The target is chloroplastic thioredoxin Y from rice (Oryza sativa subsp. japonica).

Target sequence: VQAKKQTFSSFDELLEKSEKPVLVDFYATWCGPCQYMVPILQEVSEKLGDKIQVVKIDTEKYTSIANRYQIEALPTFIIFKNGKPCHRFEGALPANQLIQQIESALEVAK

Starting minibinder: GIDVRRFVRDYMAVFERFVAEGEGDEFLRHMKEKARRNFDPEEQREFDRMFREVEREYRRRKRRRQ

Backbone model:
Amino acid sequence: VQAKKQTFSSFDELLEKSEKPVLVDFYATWCGPCQYMVPILQEVSEKLGDKIQVVKIDTEKYTSIANRYQIEALPTFIIFKNGKPCHRFEGALPANQLIQQIESALEVAK
Amino acid sequence: GIDVRRFVRDYMAVFERFVAEGEGDEFLRHMKEKARRNFDPEEQREFDRMFREVEREYRRRKRRRQ
């Protein structure tokens, strides 16, 4: 048994405290399709405004978080509501498709 | 590092999503620019051969959609 157990991370605290859905982008700097998503995420964040919070997690830096969510392909997106994952999808996608994924997730939890 | 075939495969796995939104050309330009930054001359020649095939197939498919 490890002398020190995994404690509450700033990521876990963010998910618990957020009053709105959180879109998490799991990425790596060596991932070309992940880099393509940078301007797309900016556009989507601007368009959706206060409806969603966007968070990016570097899977090379935060391996314990990546392992917890079993990230096997990059990029992977998970939408969290009330601290719980409610929608997951893999691979880069254009802004309209990303917005559709987000809006679908928002509609499921009335 | 990542070999040329793997690099191409990773991009092509999602390519159709961008084609569907009319962004196929922009997506391929990004792929080409990333390759230019990542590959040495020998790898770049291999990538260029593969990329020409990607472009040829893409143009063939665009004609079918017209």
């Amino acid at each position: 048994v490890q002398a020190k157990k995994q404690t509450f991370s700033s990521f876990d605290e963010l998910l618990e405290k957020s009053e709105k859905p959180v879109l998490v982008d799991f990425y790596a700097t060596w991932c070309g399709p992940c880099q393509y998503m940078v301007p797309i995420l900016q556009e989507v964040s601007e368009k959706l405004g206060d409806k969603i919070q966007v968070v990016k997690i570097d899977t090379e830096k935060y391996t314990s978080i990546a392992n917890r969510y079993q990230i096997e392909a990059l990029p992977t997106f998970i939408i969290f509501k009330n601290g719980k994952p409610c929608h997951r999808f893999e691979g880069a996608l254009p802004a309209n498709q990303l917005i559709q994924q987000i809006e679908s997730a928002l509609e499921v939890a009335k | 590092g990542i070999d040329v075939r793997r690099f191409v495969r990773d991009y092509m796995a999602v390519f159709e999503r961008f084609v569907a939104e009319g962004e196929g050309d922009e997506f391929l330009r990004h792929m080409k620019e990333k390759a230019r930054r990542n590959f040495d001359p020998e790898e770049q020649r291999e990538f260029d051969r593969m990329f020409r095939e990607v472009e040829r197939e893409y143009r063939r498919r665009k004609r079918r959609r017209q």

All structures and binding outcomes here are computed predictions, not measurements.

The first mutant is F18L+E21Y+E23T. Binder F18 sits against target Y36, I40, A92, L93 and P94, E21 meets target P94, N96 and Q97, and E23 is peripheral. With these changes, the predicted interaction weakens sharply. No reliable pose emerges, possibly because leucine underfills the ring's hydrophobic site.

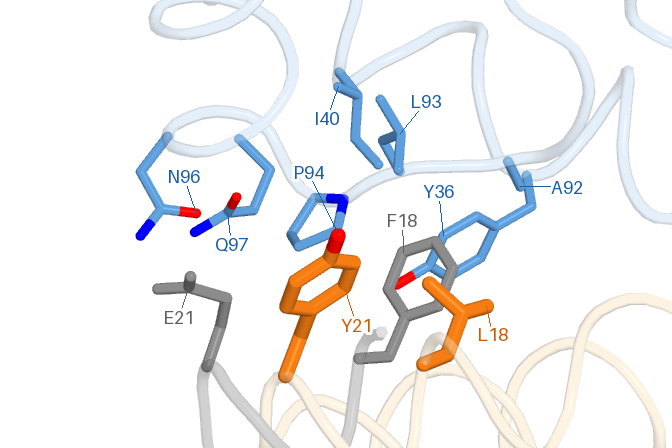
F18L+E21Y near target Y36 and P94, with old side chains gray, new ones orange and target residues blue. Dashes in these pictures mark polar contacts in a single prediction; the text counts only contacts that most of the models share.

F7Y+A13R alters two helix 1 residues without lasting target contacts. The prediction is a neutral change. Y7 stays uninvolved, and R13 only grazes target A73, L74, E90 and G91.

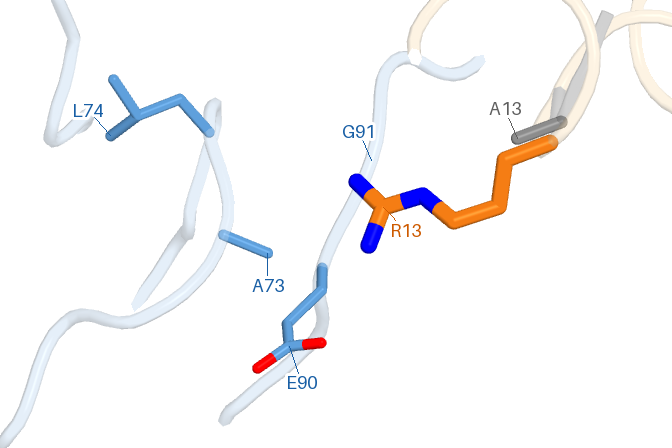
A13R beside target A73 and E90.

In R17Q+E23K+H30D+K34F, the original R17 hydrogen-bonds to the target backbone at E90, G91 and A92, while H30 and K34 touch target Y36 and Q35, respectively. The modelled interaction loses much of its strength, with no trustworthy pose. Glutamine probably cannot replace arginine's spread of hydrogen-bond donors.

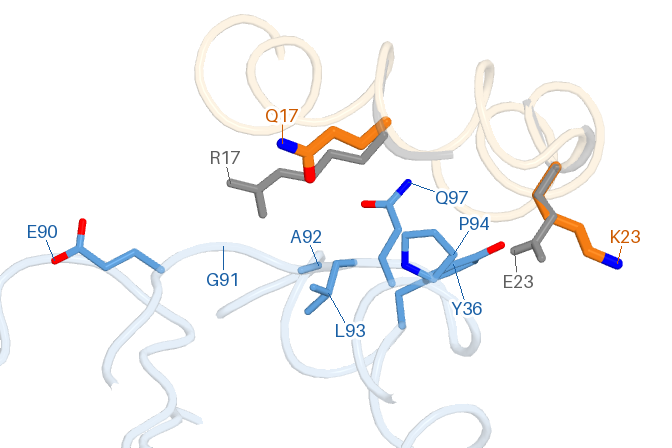
R17Q+E23K overlaid on the parent pose, near target Y36 and E90 to A92.

V14D+E21N+F27Y+H30V replaces V14 on target G91, E21 by target P94, and two rings on target Y36. Calculations say it strongly disfavors complex formation. All four positions keep contact, and D14 adds a hydrogen bond to the target A92 backbone, but burying its charge may cost more than that repays.

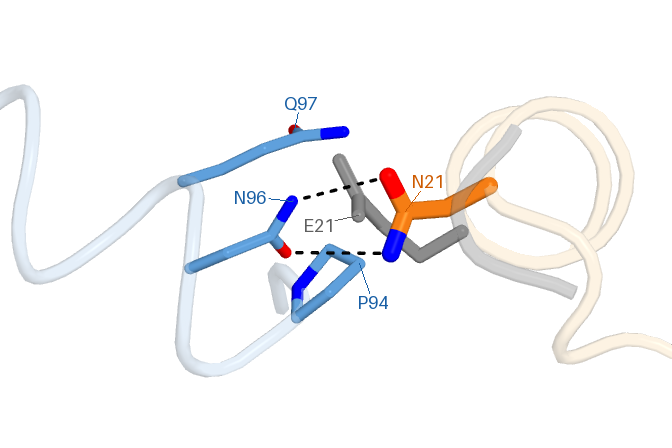
E21N beside target P94, N96 and Q97.

I2F+D10V+R17H+K34Y changes I2 on target W30 and D10 near target P33, along with R17 and K34. Predicted binding is greatly reduced, and the placement is uncertain. Histidine is plausibly too short to span arginine's backbone partners.

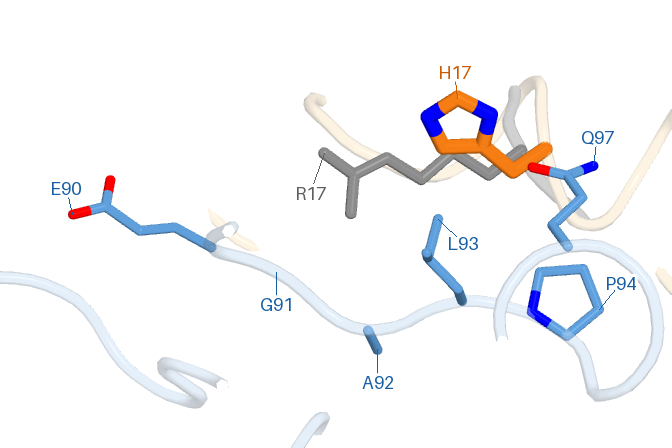
R17H facing target E90 to A92.

Y11F+R17Q+K34F takes the hydroxyl off Y11, which lies on target G32 and P33, and repeats two earlier changes. Once these are in, the computed interaction weakens drastically. There is no dependable pose to inspect, though losing R17 is again a suspect.

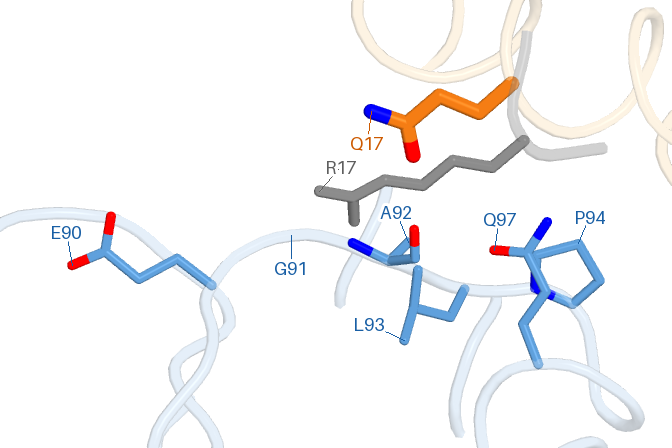
R17Q facing target E90 to A92.

Y11F+R17E+H30D+K34F revisits those positions, plus H30 on target Y36. This mutant is predicted to fall far below the parent sequence, without a settled pose. Glutamate at 17 cannot donate arginine's hydrogen bonds and may repel target E90.

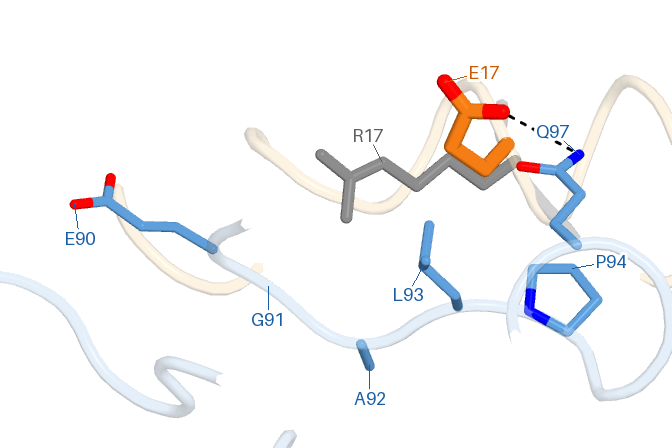
R17E near target E90 and G91.

D10E+F18E changes a marginal contact with target P33 and the ring lodged between target Y36 and P94. The calculations strongly disfavor this complex and give no clear placement. A carboxylate probably suits that hydrophobic patch poorly.

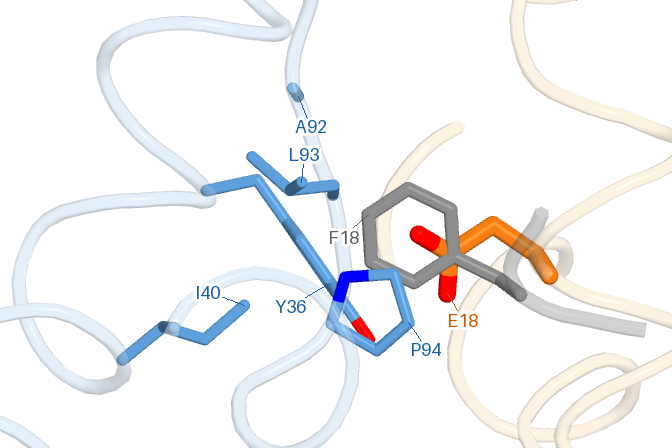
F18E overlaid on the parent pose, near target Y36, I40 and P94.

E21A+M31N+K34F, still on the starting design, replaces E21 by target P94, the uninvolved M31, and K34 on target Q35. Predicted binding improves, making this the parent sequence. F34 spreads over target W30, C31, G32 and Q35, N31 reaches target G32, and A21 keeps target P94. Binder D3 and R6 also pick up target W30, while Y11 loses its contacts. Covering the W30 region may explain the gain, and K34F evidently can be tolerated when R17 stays.

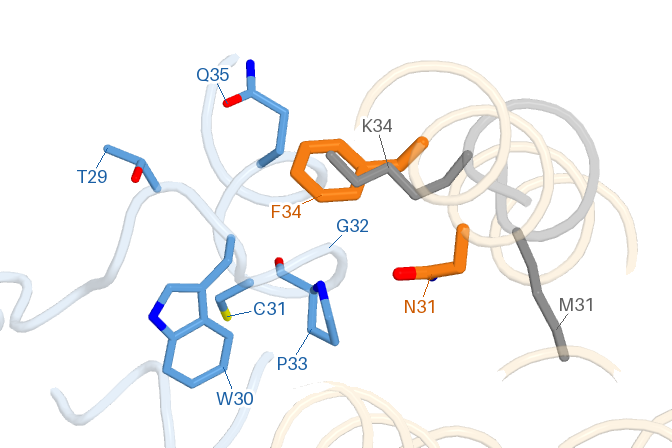
K34F+M31N against target W30, G32 and Q35.

D3L+A13R changes an aspartate on target W30 and an alanine with no regular partner. With both introduced, the modelled interaction strengthens, and both carry forward. L3 gives the target tryptophan a nonpolar neighbor, and R13 now touches target A73 and forms a salt bridge with target E90. A13R was part of a neutral mutant earlier, so either its context matters or leucine supplies the gain.

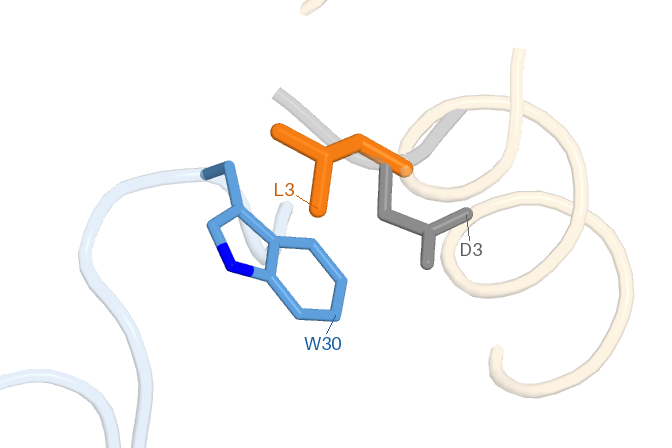
D3L beside target W30.

In V8M+V14S+H30F+R59Y, V14 starts on target G91 and A92, and H30 touches target Q35 and Y36 while hydrogen-bonding to the G32 and Y36 backbone. This is probably a better binder by the calculations, and it becomes the parent sequence. S14 hydrogen-bonds to the target A92 backbone, perhaps getting aspartate's bond without its charge penalty. F30 keeps histidine's packing without the hydrogen bonds, and positions 8 and 59 remain off the interface.

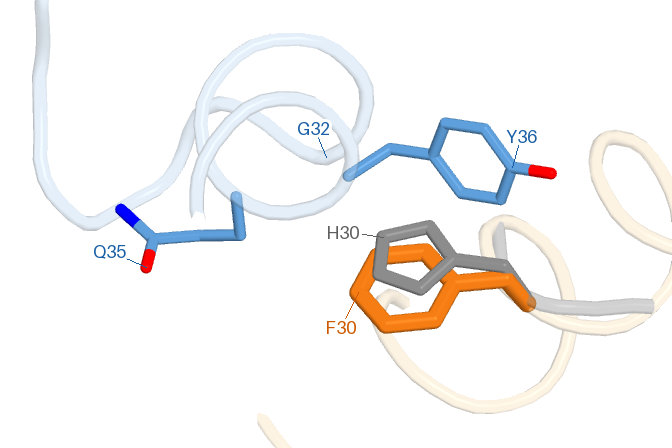
H30F against target G32, Q35 and Y36.

E23K+N31M alters E23, now hydrogen-bonded to target Y36, and N31 on target G32. The predicted interaction loses a great deal against the parent sequence. M31 actually touches more, reaching target G32, P33 and Y36, but K23 disengages. The lost bond or reversed charge may be responsible, though the changes are not separated.

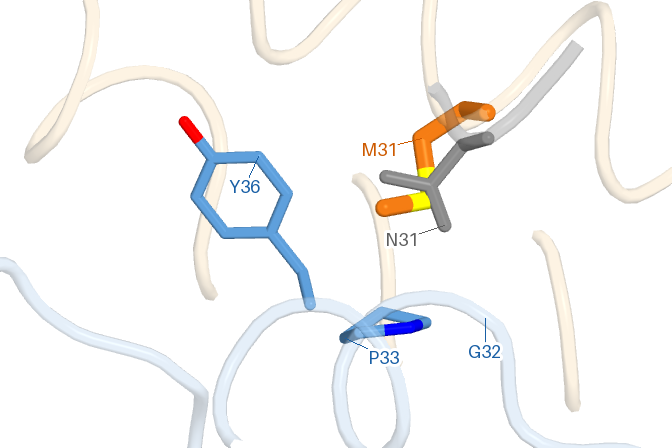
N31M beside target G32, P33 and Y36.

E26G+N31H changes that same asparagine and a glutamate skimming target Y36. It computes as about neutral for complex formation, so the parent sequence stays. H31 hydrogen-bonds to the target G32 backbone and adds target P33 and Y36, but these extra contacts bring no evident net gain.

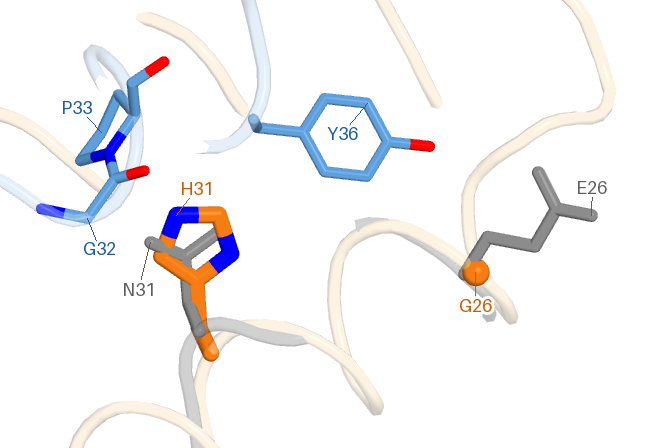
N31H+E26G near target G32, P33 and Y36.

F34I+R65Q replaces the ring on target W30, C31, G32 and Q35, plus a noncontacting helix 3 residue. The mutant shows improved predicted binding, and both changes are kept. I34 retains only target G32 and Q35, while binder N38 now meets target W30. Perhaps the smaller side chain lets helix 2 settle better, since Q65 has no steady contact.

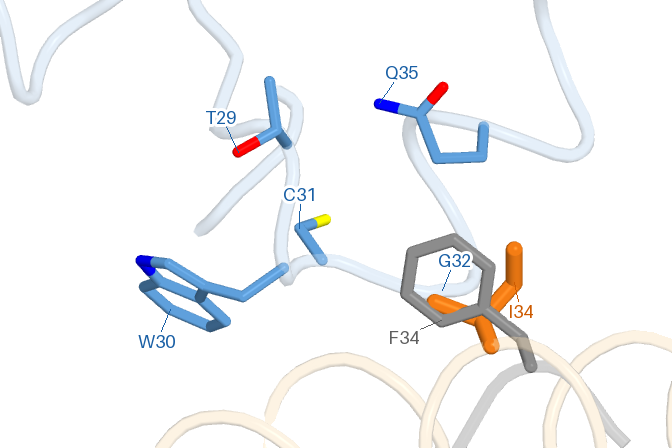
F34I near target W30, G32 and Q35.

D10L+R17G+I34Y changes that isoleucine, R17, and D10, which now hydrogen-bonds to the target L74 backbone. Once they are introduced, the predicted interaction weakens severely. Y34 bonds to the target T29 backbone and touches target W30, but binder L3, R6 and F7 all leave that tryptophan. Losing the side-chain hydrogen bonds at 10 and 17 probably adds to the damage.

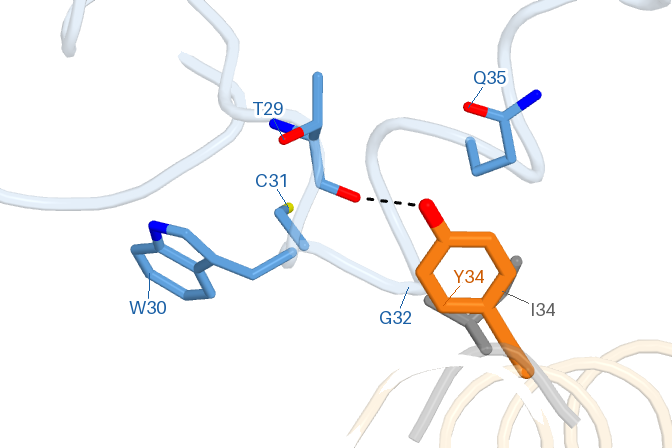
I34Y near target T29 and W30.

S14T+R17K+E26P+F27V alters both residues bonded to the target A92 backbone and two lying on target Y36. The forecast is a much worse binder, with no credible pose. Lysine keeps the charge but probably misses arginine's bonding geometry, and proline may distort helix 2.

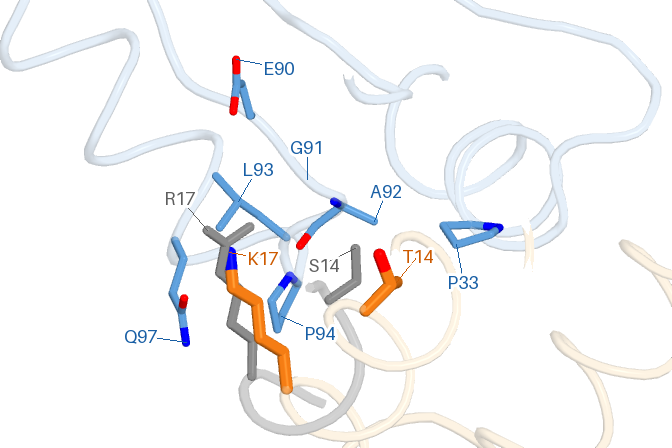
R17K+S14T overlaid on the parent pose, near target P33 and E90 to A92.

D10P+R13E+R17P replaces three helix 1 residues holding target L74 and E90 to A92. The modelled interaction is far weaker than that of the parent sequence. Both prolines touch the target without the old hydrogen bonds and likely strain the helix, while E13 puts a negative charge beside target E90.

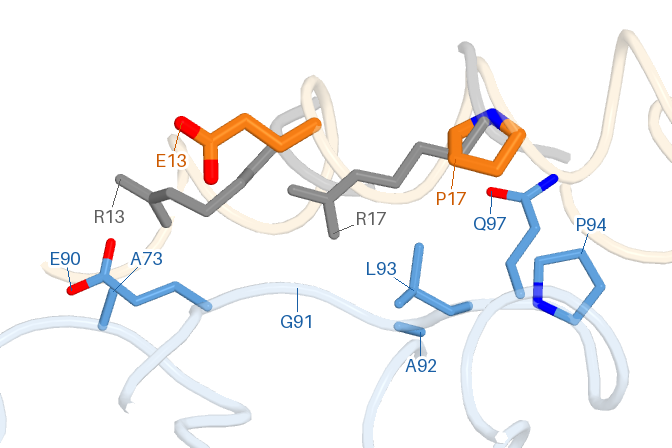
R17P+R13E near target E90, L93 and P94.

R13K+F27M changes the salt-bridge partner of target E90 and the ring on target P33 and Y36. Calculations indicate that it disfavors binding. Both new residues keep those contacts, while binder F7 loses target W30 and S14 gains target P33, so the contacts offer no clear explanation.

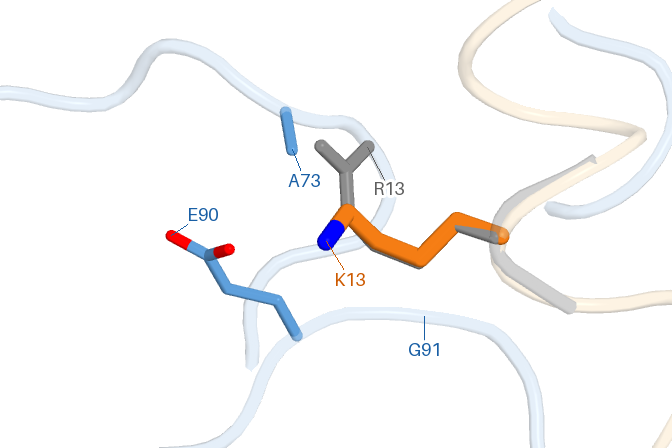
R13K beside target A73, E90 and G91.

R17F+A21V+F27V+N31L replaces the backbone-binding arginine and residues on target P94, P33, Y36 and G32. Expected binding is greatly reduced, and no convincing pose is found. Phenylalanine's ring cannot supply those hydrogen bonds, which fits the large drop in every mutant lacking R17.

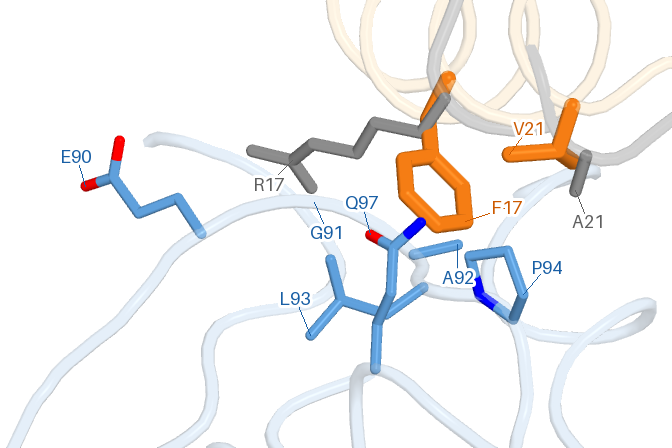
R17F+A21V overlaid on the parent pose, near target E90 to P94.

The best design overall is the F34I+R65Q mutant, which also inherits E21A+M31N+K34F, D3L+A13R and V8M+V14S+H30F+R59Y, with isoleucine superseding phenylalanine at 34. It is predicted to bind far better than the start, with a confidently modelled interface.

Final sequence: GILVRRFMRDYMRSFERFVAAGEGDEFLRFNKEIARRNFDPEEQREFDRMFREVEREYYRRKRRQQ

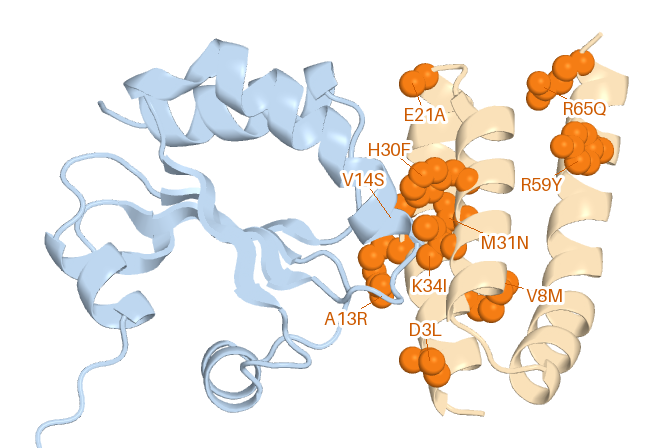
The final complex, with the target pale blue, the binder pale orange and side chains that differ from the start as orange spheres.

For this target, the predictions favor a helix 1 with arginine at 17 to hydrogen-bond the target E90 to A92 backbone, and phenylalanine at 18 to fill the patch around target Y36, I40 and P94. Around these, they favor arginine at 13 for target E90, a small uncharged residue such as serine at 14, and aspartate at 10 for the target L74 backbone. Target W30 is covered by binder L3, R6, F7 and N38. On helix 2, the preferred arrangement puts aromatics at 27 and 30 and a hydrogen-bonding glutamate at 23 around target Y36, with a polar residue at 31 and a compact hydrophobe at 34 over target G32.

Every mutant combines changes, so these single-position preferences are inferences. With that caveat, the predictions argue against replacing R17 or F18, putting acids at 13 or 14, or placing prolines in the contacting helices.